# Minibinder variants against a SnoaL-like domain-containing protein

The target is a SnoaL-like domain-containing protein.

Target sequence: MSTENEIREIVSRYTRAADRRDGEALAQLYEADAVVEVHYHRGPDGMELLGTLSGGAQIAAAMSTAMAPHPPLGWSHHTTYDHLVSVDGDEAGIDTQFITYDVVGTRKPEGGWPAGTFGAQGAIKPIESGYYRFTFRRTDGVWRIRHQDVIHDIPYVF

Starting binder sequence: SIIMIWINAKRAAKRIRKRKGTDDVSFDELFAAMKRFAPGKSDATLRRVAKIFLDYTEKHGPGSR

Predicted complex (target, then binder):
């Protein structure tokens, strides 16, 4: 596997672990001294820092708690696309766009689905959009996240 | 939204410390402050994060990065 594909795979592990609500798998992707910054892009020339997580212990605690279980018939898809990968020795980066979807199935009616019902029964709603920018470091043959920017491009209310 | 509730807790705790002039933040104070600023989150989610956040700050201090 190329180094570029190894880096892309880490992002896939991140998004898949987030969808599974697997905080332990998420936490393991980060270095002990990693930093996560969350921003809102307010428009031209504007970037607002919403918060920072500093250090792997804080990141692990946040990852283990911030993901509420999916509601009944619920799921999510964290998706990334248009990846720009760079590799320089034991350092790497990826800049990617993201859309996060909320997915909910329709509960089967008592008595069964109506006659003529066909296909997927539920709704898919985009709920977040923006950019993930990661930097990585290879230590003892293992690539881990050293820094992550999460950049929301629509307003975020806490 | 994965880490945003944790950031809410950090902001809430900072406001409580500033208001009281101490580092002492109780669970009830933190939960109430988080709920005020997270209208779309369930009480169960906020309570879970508040508890883990306070456990974290007890081990690492309120100003740990």
């Amino acid at each position: 596997m190329s180094t570029e594909n190894e880096i892309r795979e880490i992002v896939s592990r991140y998004t898949r672990a987030a969808d599974r609500r697997d905080g332990e798998a998420l936490a393991q992707l980060y270095e002990a001294d990693a930093v996560v910054e969350v921003h809102y892009h307010r428009g031209p020339d504007g970037m607002e820092l919403l918060g920072t997580l500093s250090g792997g212990a804080q990141i692990a605690a946040a990852m283990s708690t911030a993901m509420a279980p999916h509601p009944p018939l619920g799921w999510s898809h964290h998706t990334t696309y248009d990846h720009l990968v760079s590799v320089d020795g034991d350092e790497a980066g990826i800049d990617t766009q993201f859309i996060t979807y909320d997915v909910v199935g329709t509960r089967k009616p008592e008595g069964g689905w109506p006659a003529g019902t066909f296909g997927a029964q539920g709704a898919i709603k985009p709920i977040e959009s923006g950019y993930y920018r990661f930097t990585f470091r290879r230590t003892d043959g293992v690539w881990r996240i050293r820094h992550q920017d999460v950049i929301h491009d629509i307003p975020y209310v806490f | 939204s994965i880490i945003m509730i944790w950031i809410n807790a950090k902001r809430a705790a900072k406001r409580i410390r500033k208001r009281k002039g101490t580092d002492d933040v109780s669970f009830d104070e933190l939960f109430a402050a988080m709920k005020r600023f997270a209208p779309g989150k369930s009480d169960a989610t906020l309570r879970r994060v508040a508890k883990i956040f306070l456990d974290y700050t007890e081990k690492h201090g309120p100003g740990s990065r």

All structures and binding effects described here are computed predictions, not laboratory measurements.

## K10R

Is K10R predicted to be good or bad for binding?

Result: Bad, so the starting sequence remains the working design. In the binder's first helix, K10 hydrogen-bonds to target Q58 and the backbone of target T52. The variant cannot be placed reliably. Arginine keeps the charge, but its broader tip may fit these partners poorly.

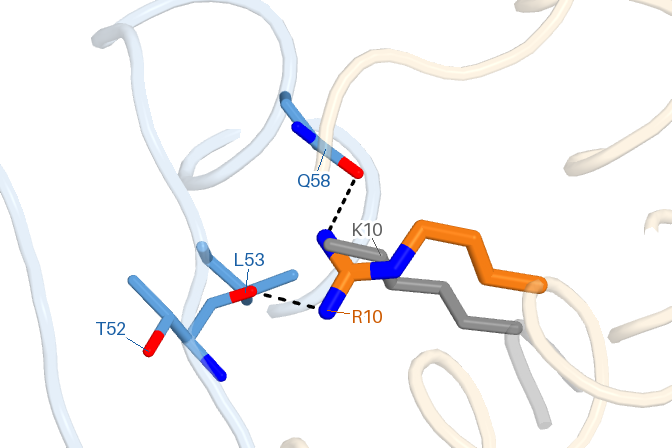
K10R beside target T52, L53 and Q58, with the old side chain gray, the new one orange and target residues blue. Here and below, any dashes link polar atoms that lie close in one sampled model; only those that persist from model to model count as bonds in the text.

## M4Q

Does M4Q damage predicted binding?

Result: It doesn't; predicted binding is stable, and the mutation is not kept. In the first helix, M4 rests against target V38, L50, Y156 and F158, while glutamine reaches only F158. New contacts elsewhere, including binder I2 with target Y14 and L26, may compensate.

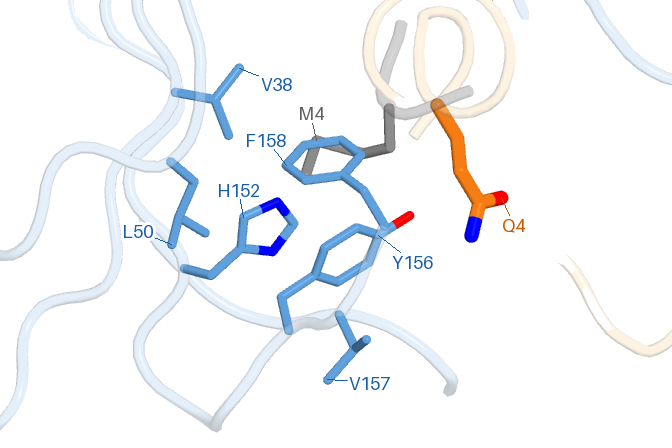
M4Q among target V38, L50, Y156 and F158.

## Y56E

Does Y56E reduce the binder's modelled affinity?

Result: Yes, modelled affinity decreases, and Y56 stays. This third-helix tyrosine lies against target A57, Q58 and A61. With glutamate, no dependable binding arrangement emerges; a charged group is probably a poor cover for the alanines.

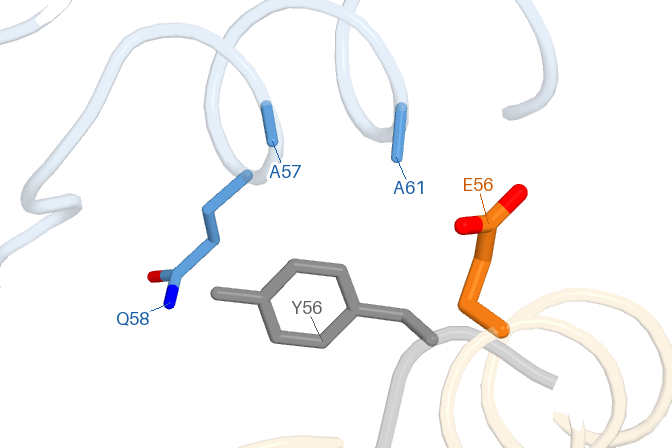
Y56E facing target A57, Q58 and A61.

## M4S

Is the M4S variant expected to weaken or strengthen association with the target?

Result: Neither, and M4 stays. Serine keeps target Y156 and F158 but gives up V38 and L50, while binder S1 picks up target Y156. A long hydrophobic side chain appears dispensable here.

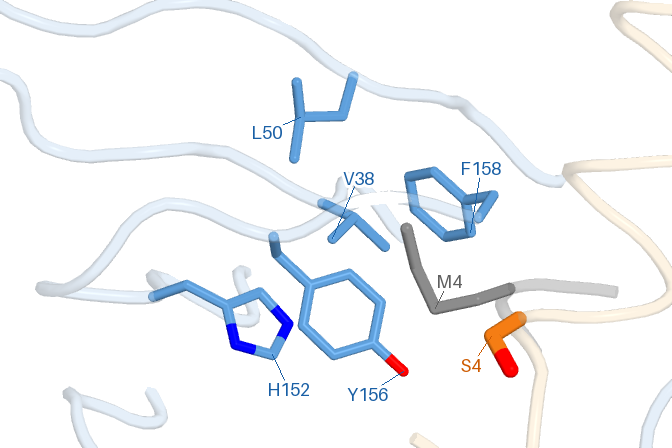
M4S near target V38, L50, Y156 and F158.

## S1R/V49S

Is S1R/V49S predicted to be affinity-enhancing, affinity-reducing or affinity-neutral?

Result: Affinity-reducing in the prediction, so neither mutation is kept. The backbone of the binder's N-terminal S1 hydrogen-bonds to target E128, and third-helix V49 leans on target T65. The variant's placement is uncertain. Added bulk at position 1 or lost nonpolar surface at 49 could be responsible.

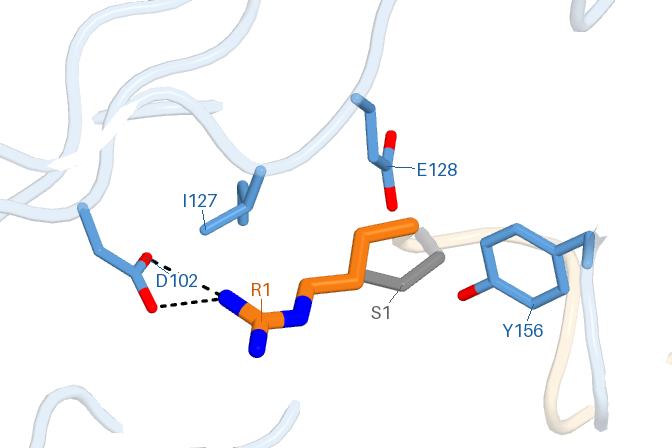
S1R with target D102, I127, E128 and Y156.

## W6L

Good or bad for computed binding: W6L?

Result: Very bad, and W6 stays. This first-helix tryptophan spans target L53, Q58, A61 and A62 and hydrogen-bonds to Q58. Leucine offers neither a broad ring nor a hydrogen-bond donor, which may explain why no convincing complex is predicted.

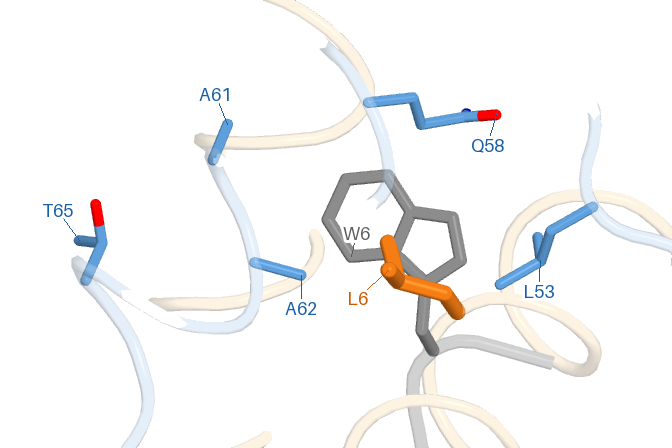
W6L beside target L53, Q58, A61, A62 and T65.

## Y56N

Is Y56N expected to damage binding?

Result: It is; predicted binding suffers greatly, and the variant is set aside. Its position on the target is unresolved. Asparagine is probably too short and polar to replace the ring over target A57, Q58 and A61.

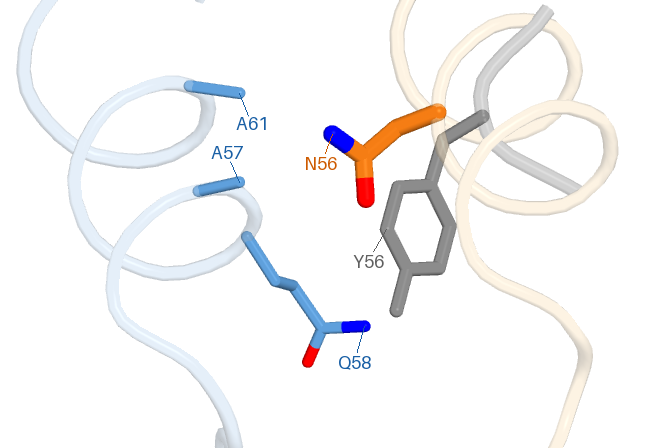
Y56N opposite target A57, Q58 and A61.

## Y56I

Does Y56I lower predicted affinity?

Result: Yes, predicted affinity falls sharply, and the working design is unchanged. The variant has no reliable docked structure. Hydrophobicity alone seems insufficient against target A57, Q58 and A61, where a flat ring may fit better than a branched chain.

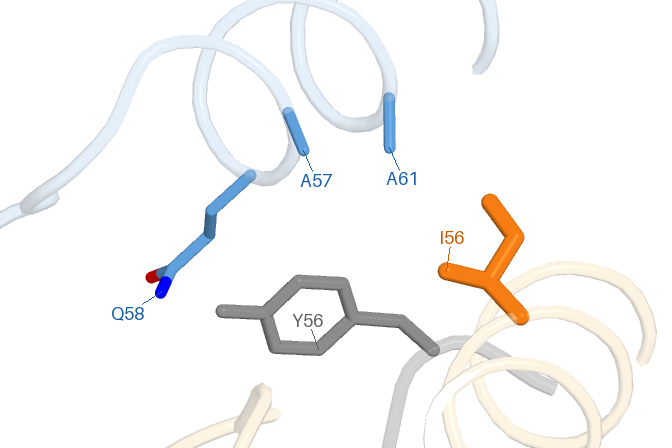
Y56I next to target A57, Q58 and A61.

## W6Y/V49Y

Does W6Y/V49Y weaken or strengthen the modelled association?

Result: It weakens it greatly in the model, and both mutations are dropped. The variant shrinks the ring beside target Q58 and adds a bulky one beside target T65. With no trustworthy complex to inspect, the loss cannot be assigned to either mutation.

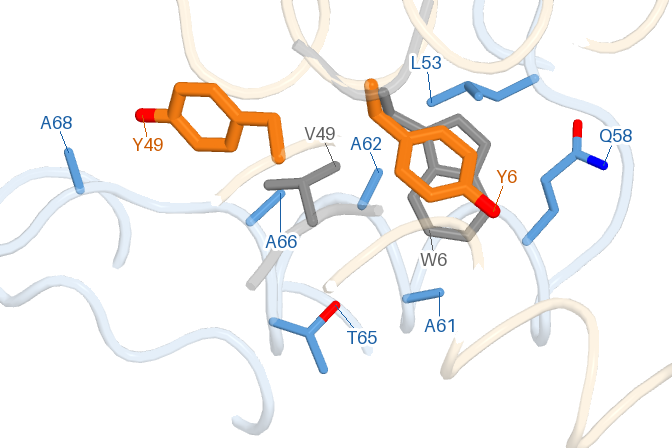
W6Y/V49Y with target L53, Q58, A61, A62 and T65.

## I3F

Which computed category fits I3F: affinity-enhancing, affinity-reducing or affinity-neutral?

Result: Strongly affinity-enhancing, as computed, and this variant becomes the working design. In the first helix, phenylalanine keeps isoleucine's contacts with target V38, L53 and M63 and extends to V36, Q148 and V150. Binder I7 also gains target L53. The larger ring apparently fills a mostly hydrophobic pocket that isoleucine leaves partly empty.

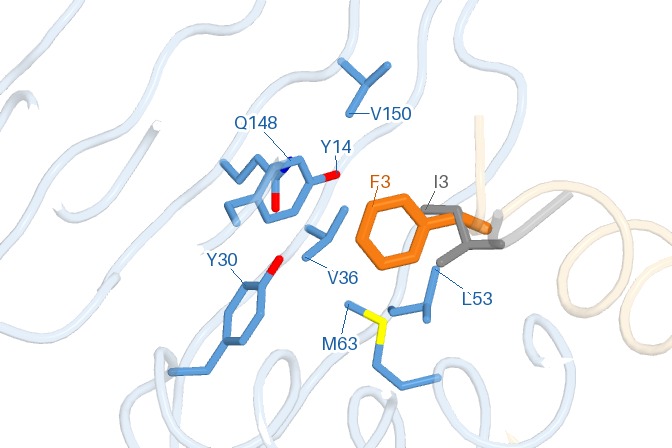
I3F among target V36, L53, M63, Q148 and V150.

## F3P/I7V

Is F3P/I7V good or bad for predicted binding?

Result: Very bad, so F3 and I7 remain. The variant cannot be docked with confidence. Proline removes the pocket-filling ring and may distort the start of the helix, while valine shortens a side chain touching target V38, G51, L53 and F158. This variant alone cannot separate the effects.

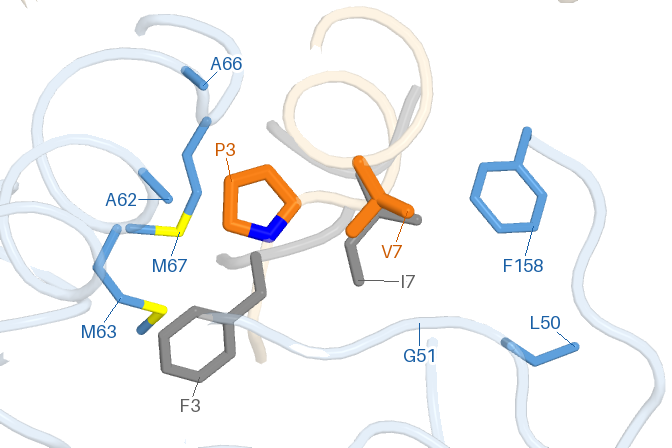
F3P/I7V near target L50, G51, M63, M67 and F158.

## Y56S

Does Y56S harm modelled binding?

Result: It does; modelled binding suffers badly, and Y56 is retained. Serine makes no lasting contact with the target, and binder W6 loses both its hydrogen bond to target Q58 and its contact with T65. The tyrosine may therefore help position W6.

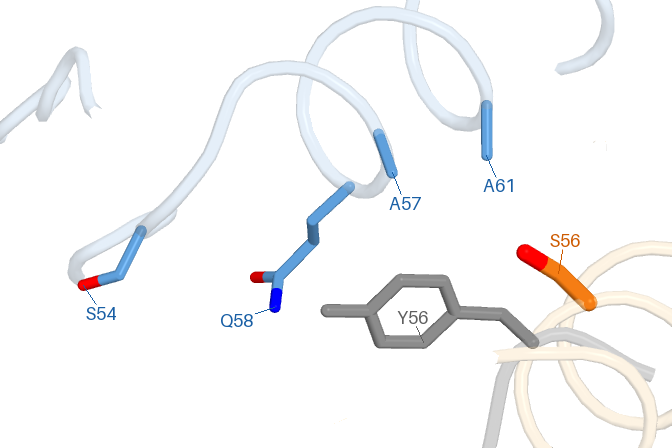
Y56S with target S54, A57, Q58 and A61.

## W6Y

Does W6Y alone reduce computed affinity?

Result: Yes, computed affinity decreases, and W6 is retained. Tyrosine covers the same target residues, L53, Q58, A61, A62 and T65, but loses the hydrogen bond to Q58. Binder I7 also loses target L53. Tryptophan's shape and ring NH seem to supply more than aromatic packing alone.

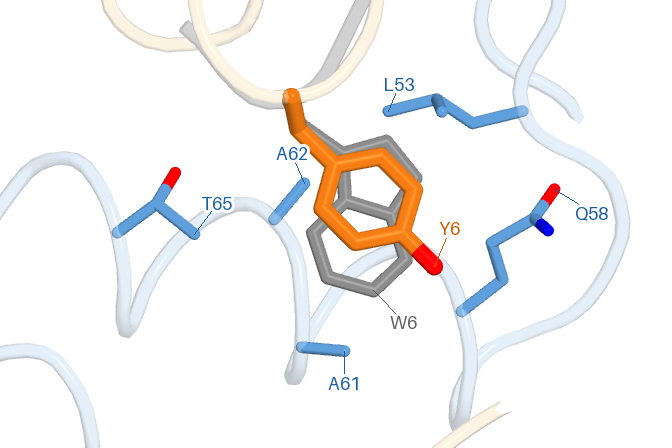
W6Y against target L53, Q58, A61, A62 and T65.

## I7V

Is I7V predicted to weaken or strengthen association?

Result: Neither, and I7 stays. Valine keeps target G51 and F158 and trades V38 and L53 for L50. This tolerance points to proline as the likely main problem in F3P/I7V.

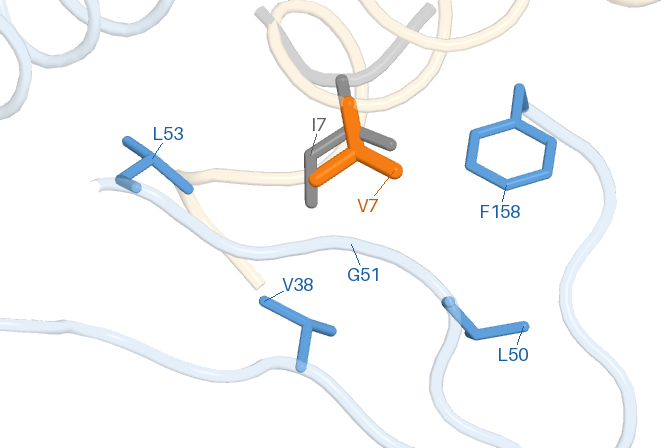
I7V beside target V38, L50, G51, L53 and F158.

## I5N

Is I5N expected to enhance affinity, reduce it or leave it unchanged?

Result: It enhances predicted affinity and joins I3F in the working design. In the first helix, I5 only grazes target T65, whereas asparagine hydrogen-bonds to that residue's backbone. An amide seems better matched to this accessible polar group than a hydrocarbon. The gain comes despite binder R11 losing its hydrogen bond to target L50.

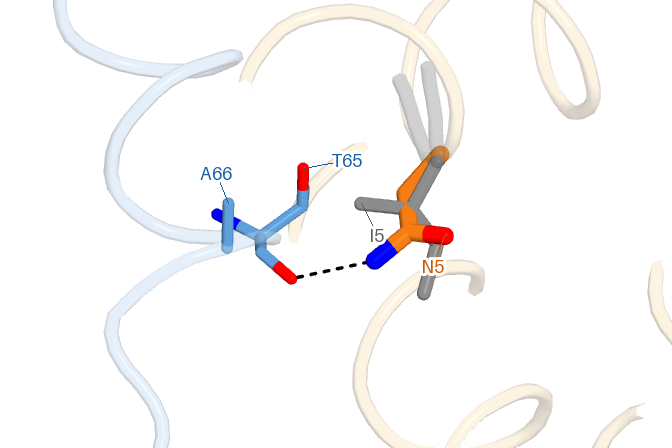
I5N beside target T65 and A66.

## Y56Q

Good or bad for modelled binding: Y56Q?

Result: Very bad, and the variant is dropped. Glutamine merely brushes target A61. Binder W6 again loses its hydrogen bond to target Q58, and binder F3 loses target Q148. New contacts with target A66 and M67 evidently do not make up for the missing ring.

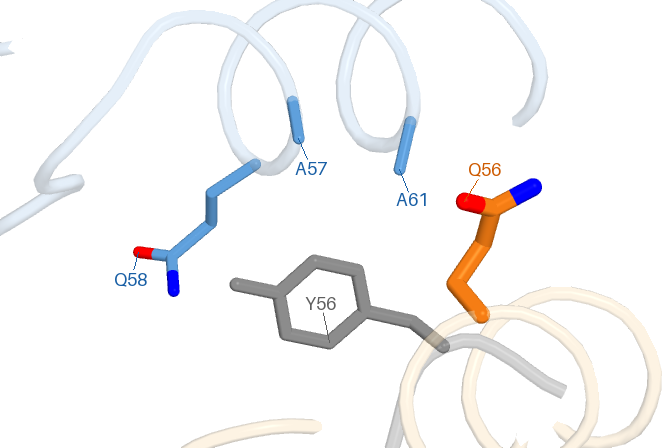
Y56Q facing target A57, Q58 and A61.

## V49Q

Does V49Q damage computed binding?

Result: It does; computed binding suffers severely, so V49 stays. Glutamine still touches target T65, but binder N5 loses its hydrogen bond to that residue's backbone. The longer polar chain may disturb this shared site, though the contacts hardly explain so large a loss.

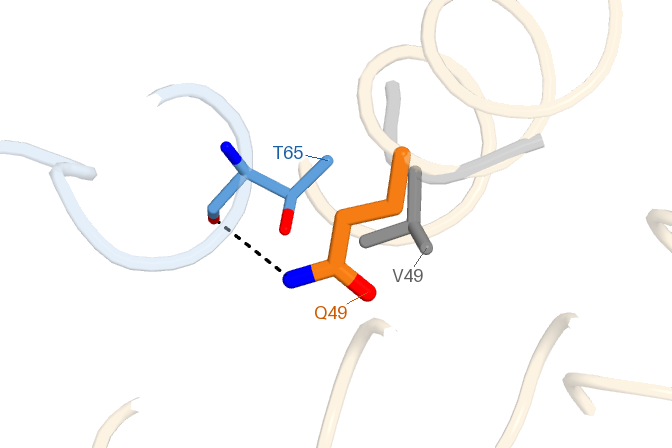
V49Q next to target T65.

## N8T

Does N8T reduce predicted affinity?

Result: No, predicted affinity seems steady, and the mutation is not adopted. First-helix N8 rests on target F158, which threonine scarcely reaches. Binder R11 regains its hydrogen bond to target L50 and packs against it, possibly offsetting the loss.

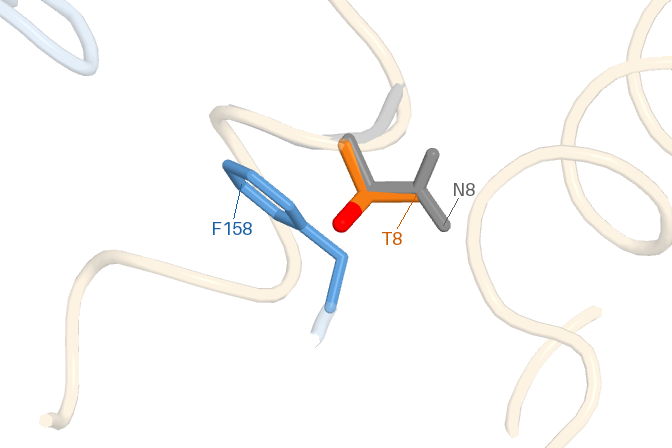
N8T beside target F158.

## N8L/R65N

Does N8L/R65N weaken or strengthen the predicted association?

Result: It strengthens it in the prediction, and both mutations are kept. Leucine preserves the contact with target F158, while the binder's C-terminal residue 65 only skims target Q58 before and after. Binder R11 recovers its hydrogen bond to the backbone of target L50, and binder I52 gains target A61. Leucine plausibly suits the phenyl ring better, but neither mutation is tested alone.

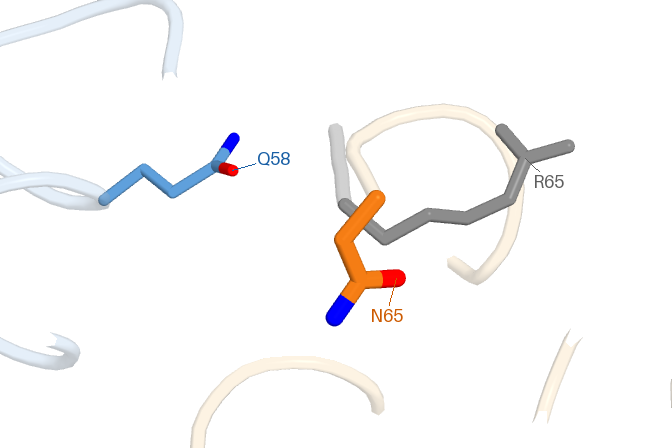
R65N near target Q58.

## I3F/I5N/N8L/R65N

The best design overall carries these four mutations and is predicted to bind far better than the start.

Final sequence: SIFMNWILAKRAAKRIRKRKGTDDVSFDELFAAMKRFAPGKSDATLRRVAKIFLDYTEKHGPGSN

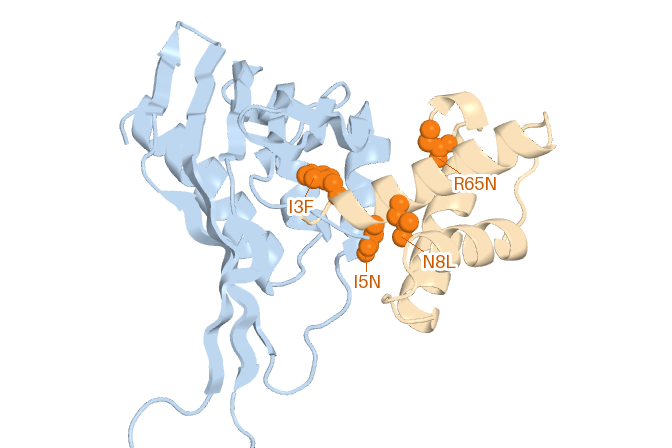
The whole final complex, with the target pale blue, the binder pale orange and the I3F/I5N/N8L/R65N side chains as orange spheres.

## What this target wants from a binder

The predictions favor three aromatic anchors on the binder. F3 fills the pocket lined by target V36, V38, L53, M63, Q148 and V150. W6 lies along the target helix and hydrogen-bonds to Q58, and Y56 covers neighbouring target A57, Q58 and A61.

Around these anchors, they favor asparagine at binder position 5 for the backbone of target T65, lysine at 10 for target T52 and Q58, and compact, nonpolar valine at 49. Leucine at 8, against target F158, is favored in combination with N65. Binder position 4 tolerates glutamine or serine, and position 7 tolerates valine.

The predictions argue against smaller side chains at binder position 6, non-aromatic ones at 56, arginine at 10, glutamine at 49 and, most likely, proline at 3.